Target, a helix-turn-helix transcriptional regulator from Actinomycetes (possibly a single domain of it): MKWNLRLVAAQRGIWRAIDLHRLLTERGMSVSTGKMSNLWSGTPNSLKLDELDIFCAVLDCRVDELLAPEPVTAARAGDSDAAGPELPRQEQ

Starting nanobody: EVQLVESGGGLVQAGGSLRLFCAASGFTVSGYIMAWLRQAPGKRREWVALIGPDGDTLYADSVKDRFTISRDNAKNTVSLQMNSLKPEDTAIYFCARPGPLRRHLWGQGTQVTVSS

The site comprised the target's helical residues R6, L7, A10, Q11 and R12, the following loop of G13, I14 and W15, and a flank around D60. Binder I33 (CDR1) and L50, P53, D54 and L58 (CDR2) covered the patch around target A10 and W15, while CDR3 met target Q11, R12 and D60. Numbering is sequential along each chain, not by an antibody scheme. Every structure and binding effect described here was predicted by computation, not measured.

The first mutant, I33->V/L58->M, outperformed the starting design in silico. The smaller valine kept target G13 and W15 but released A10 and I14, while methionine exchanged target R6 for A10 and retained L7 and W15. As the pose shifted, binder P98 gained target R12, and binder D56 and D61 lost their salt bridges. Better nonpolar fit may have outweighed those exposed ion pairs. This became the working design.

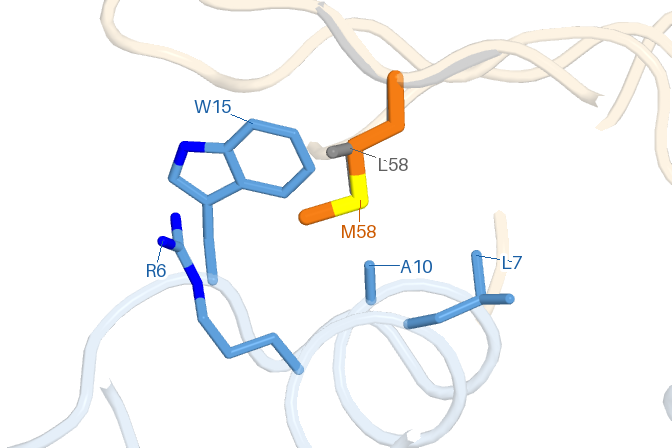
L58->M near target R6, L7, A10 and W15, with the old binder superposed on the new pose (old side chain gray, new orange, target blue). Here and below, any dashes link polar atoms that lie close in one sampled model; a bond that most other predictions lack is treated as absent in the text.

L50->T/G99->S was expected to be a much weaker binder than the working design. Leucine had lain against target A10 and Q11, whereas the shorter, polar threonine met W15 instead, perhaps leaving the helix poorly covered. Position 99 in CDR3 remained peripheral, and binder R102 lost its packing with target R12 and its salt bridge to E65.

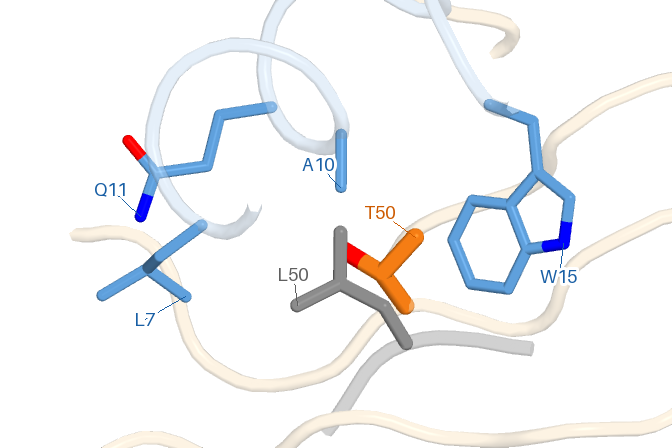
L50->T beside target L7, A10, Q11 and W15.

The CDR3 mutant R97->Y/P98->Q/P100->D/R102->V underperformed heavily in silico. The nanobody adopted a different pose, in which Q98 abandoned proline's place on target Q11 and R12 to lie against W15 and hydrogen-bond to D19. Valine kept none of arginine's contacts, including the salt bridges to target D60 and E65, and Y97 and D100 only grazed the target.

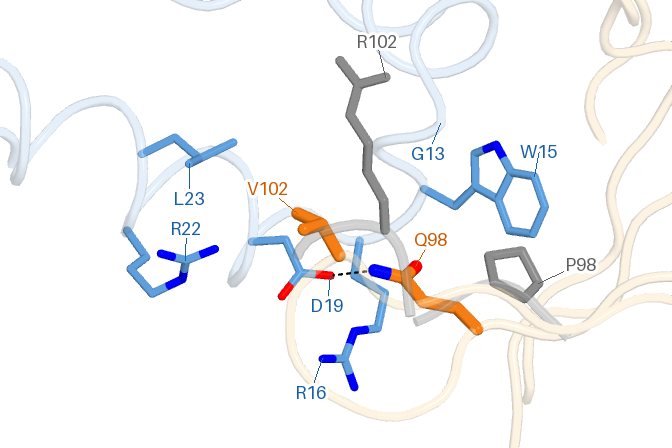
R102->V/P98->Q near target W15, R16 and D19, with the old binder superposed on the new pose.

For D56->E/P98->E/R102->Q/L105->G, much weaker binding was also expected. E98 held target Q11 but not R12, and neutral Q102 made no lasting contact. Binder W47 and L50 both left target Q11, suggesting that the disturbance spread beyond CDR3. Positions 56 and 105 made little or no contact before or after.

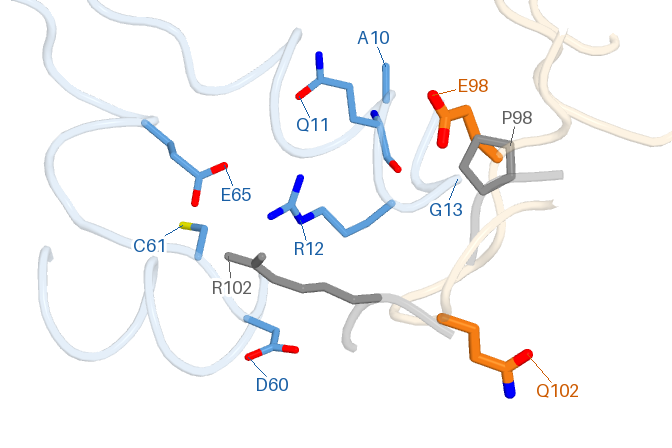
R102->Q/P98->E with target Q11, R12, D60 and E65.

D56->L/M58->W/L101->Y/R103->T underperformed the working design in silico. Tryptophan kept target L7 but lost A10 and W15 and, like L56, met the target's C-terminal stretch, so it may have been too bulky for methionine's niche. Y101 gained a hydrogen bond to target R27, while T103 stayed clear of the interface.

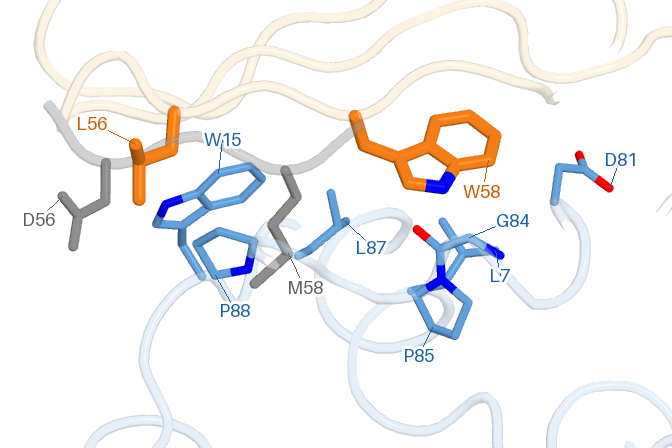
M58->W/D56->L among target L7, W15, P85, L87 and P88.

With L50->I/P53->A/P98->E/G99->N, the nanobody was expected to be a far weaker binder. No reliable pose emerged, so the new contacts were unknown. Both replaced prolines had rested on the target, P53 on W15 and P98 on Q11 and R12, and their rings may also have stiffened the loops.

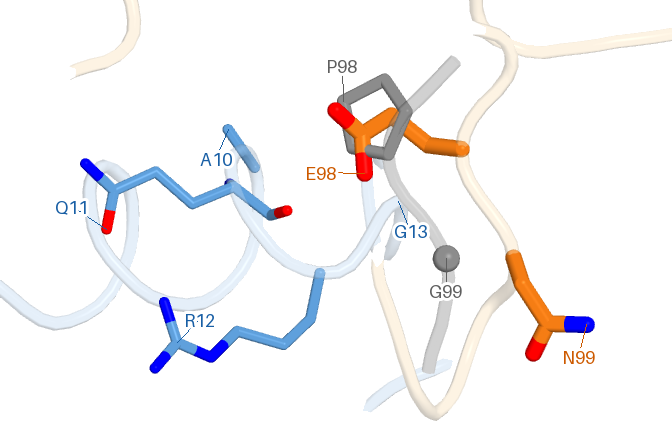
P98->E/G99->N beside target A10, Q11, R12 and G13.

V33->W/L50->Q/P98->W/R102->Q underperformed by a wide margin in silico, and its placement was uncertain. Large indoles replaced compact residues lying close against the target, and a polar amide replaced the leucine over target A10. Crowding and lost nonpolar contact were both plausible causes.

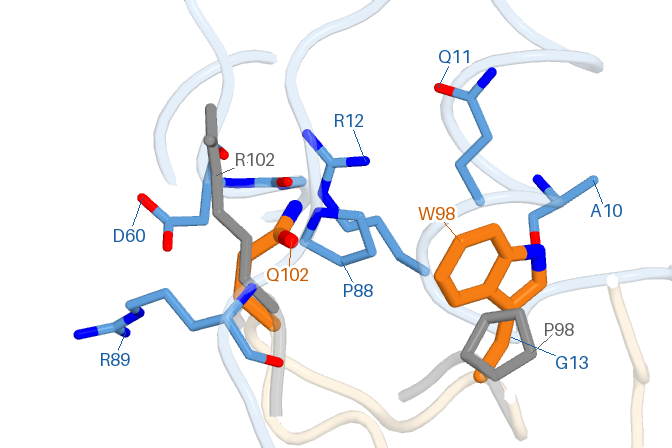
R102->Q/P98->W overlaid on the earlier pose, near target Q11, R12 and D60.

The mutant G99->D/H104->R was expected to be a weaker binder. Aspartate, like glycine, only brushed target R12 and G13, and R104 lost histidine's faint contacts. The cost may have been indirect, since in the shifted pose binder R102 lost its hydrogen bond to the target D60 backbone and its salt bridge to E65.

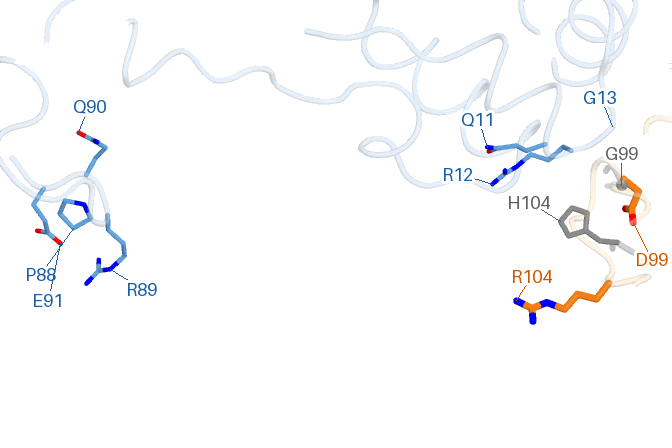
H104->R/G99->D with target Q11, R12, G13, P88 and Q90.

In silico, G52->W/R97->N/P98->I/R102->K greatly underperformed. Retaining a positive charge at 102 did not preserve a dependable pose. Binder G52 had sat at the edge of target W15, where an indole might not fit, but its effect could not be separated from the other edits.

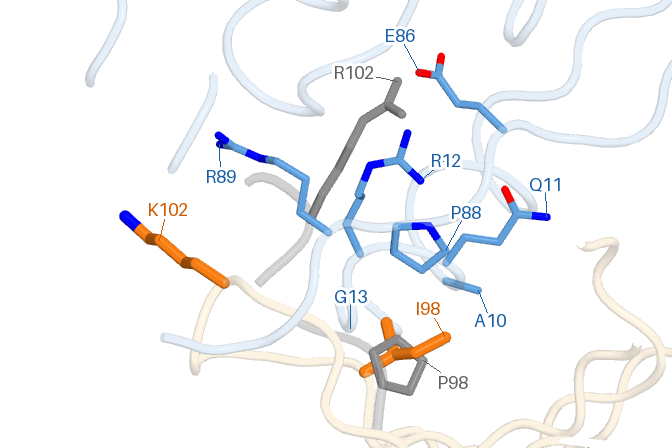
R102->K/P98->I overlaid on the earlier pose, near target Q11, R12 and E86.

L50->I/G52->D/D56->E/R103->W was expected to bind far more weakly. The complex could not be modelled with confidence, so contacts offered no explanation. One possibility was that aspartate at 52 disturbed the CDR2 turn facing target W15, since glycine permits backbone angles that other residues resist.

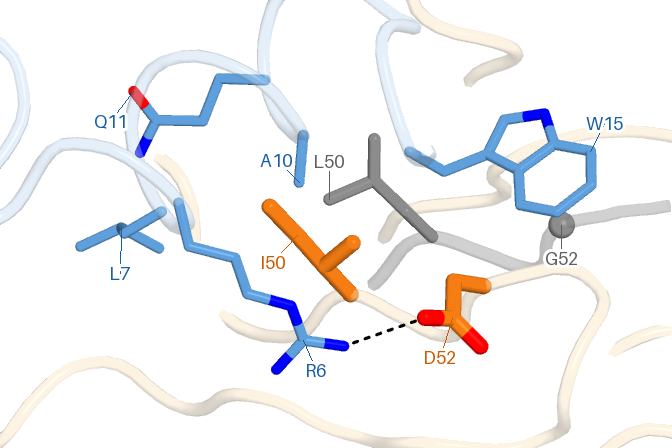
L50->I/G52->D beside target A10, Q11 and W15.

V33->Q/G52->Q/T57->V/R102->G likewise underperformed severely in silico and yielded no trustworthy pose. It removed the arginine that paired with target D60 and E65, and introduced long polar side chains where small residues had faced target W15. Either change could have contributed.

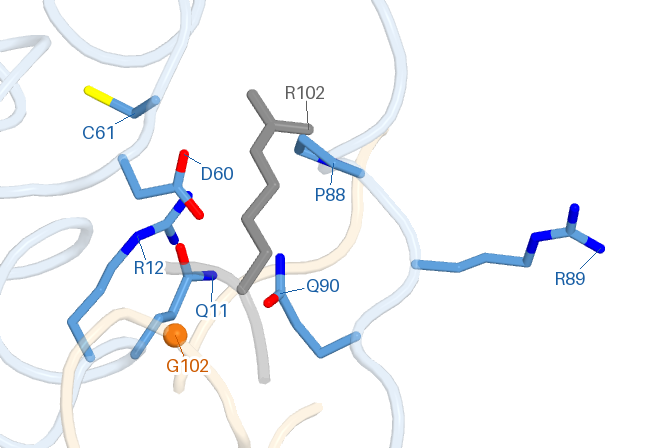
R102->G with target Q11, R12 and D60.

V29->I/L50->I/M58->F/P100->L was expected to be a stronger binder than the working design. Phenylalanine kept target L7, A10 and W15 and added R6. Whereas P100 had only skimmed target R12, leucine packed against R12 and I14 and formed a main-chain hydrogen bond with the R12 backbone, plausibly because it has the amide hydrogen that proline lacks. I50 retained target A10 alone, I29 made no stable contact, and binder R102 withdrew to a glancing touch on target D60. Although no edit was isolated, positions 58 and 100 offered the likeliest explanation. All four edits were carried forward.

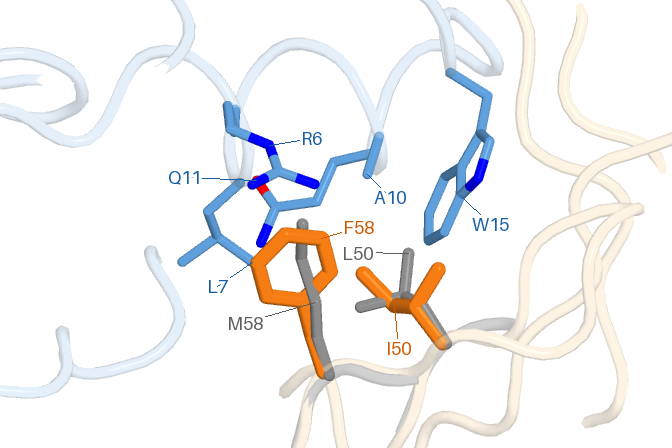
M58->F/L50->I near target R6, L7, A10, Q11 and W15, with the old binder superposed on the new pose.

Against this new working design, G52->P/P53->E/P98->R/L101->M underperformed sharply in silico. Without a credible pose, the cause remained conjectural. The CDR2 edits could have reshaped the turn beside target W15, and arginine at 98 would have brought a like charge toward target R12.

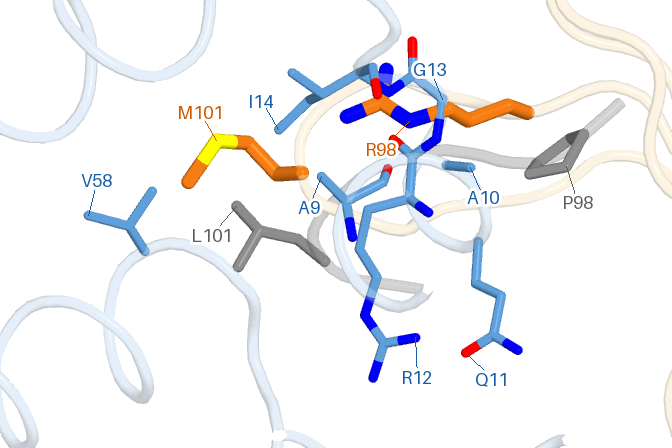
P98->R/L101->M overlaid on the earlier pose, near target Q11, R12 and V58.

For V33->S/R102->I, much weaker binding was expected. Serine hydrogen-bonded to target W15 but gave up valine's packing on G13 and W15, and binder D54 lost both its hydrogen bond and its packing with that tryptophan. Because binder R102 had already been marginal, disruption around target W15 seemed the more probable cause.

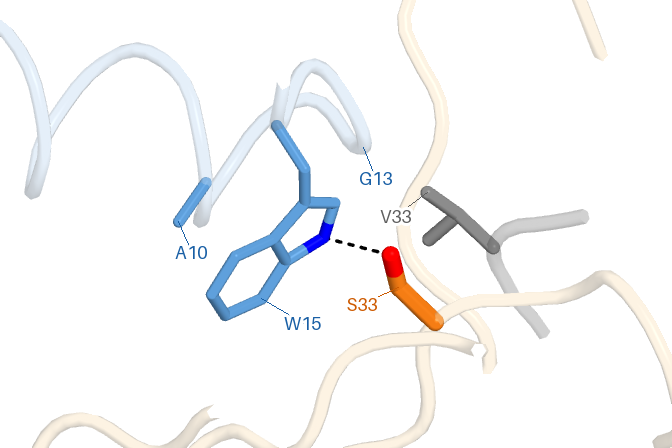
V33->S beside target A10, G13 and W15.

F58->Y/P98->D/L100->W/R102->H was expected to be a far weaker binder. Its position on the target was too uncertain for new contacts to be assigned. The edits altered three packing residues at once, adding a hydroxyl to the ring over target L7 and A10, a charge where proline had met target Q11 and R12, and bulk where leucine had fitted against target R12 and I14. Any of these might have spoiled the fit.

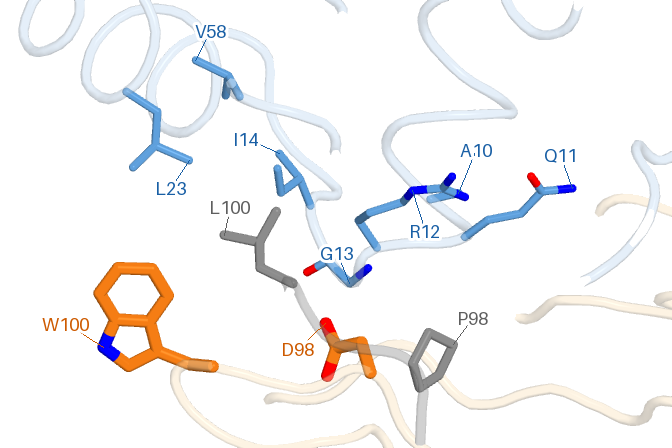
L100->W/P98->D overlaid on the earlier pose, near target Q11, R12, I14 and V58.

T57->A/G99->S/R102->G/H104->T outperformed the working design in silico. Binder positions 57, 102 and 104 shed only faint contacts, and S99 brushed target Q11, R12 and G13 as glycine had. The pose shifted, but the contacts did not explain the gain. These edits were retained.

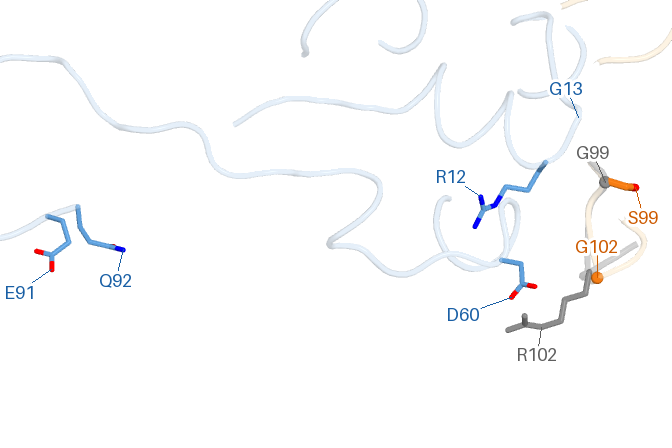
G99->S/R102->G with target R12, G13 and D60.

The best design overall far outperformed the start in silico and had a confidently predicted interface: EVQLVESGGGLVQAGGSLRLFCAASGFTISGYVMAWLRQAPGKRREWVAIIGPDGDAFYADSVKDRFTISRDNAKNTVSLQMNSLKPEDTAIYFCARPSLLGRTLWGQGTQVTVSS

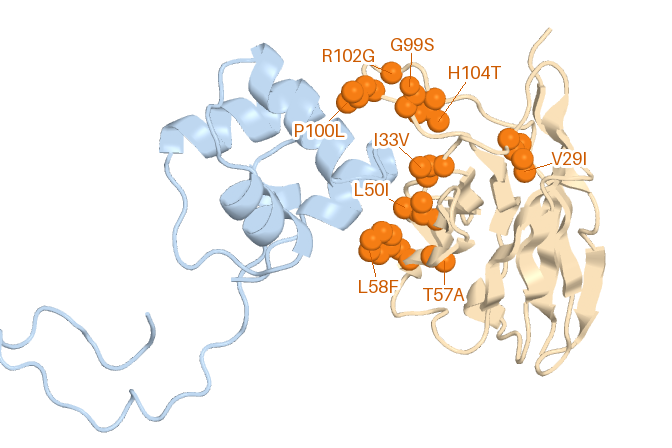
The whole final complex, with the target pale blue, the binder pale orange and the side chains that differ from the start as orange spheres.

Taken together, the predictions favored close nonpolar coverage of the target's helix and loop from R6 to W15. Binder V33 supplied a small branched side chain against target G13 and W15, I50 an aliphatic one over target A10 and Q11, and F58 a plain aromatic ring spanning target R6, L7, A10 and W15. Binder P53 and the hydrogen-bonding D54 also held target W15, while framework W47 rested on target Q11. In CDR3, the favored arrangement was a compact proline at 98 on target Q11 and R12, and a leucine at 100 that lay against target R12, I14 and L59 and bonded to the R12 backbone. The salt bridges of the starting design proved dispensable in the models, and binder R102 could be given up once F58 and L100 were in place.

The predictions disfavored mutants with polar side chains at binder positions 33 or 50, tryptophan at 33, 58 or 100, or any of the replacements tried for binder G52 and P98. Because each of those edits came with others, they stood as patterns to avoid rather than individually established causes.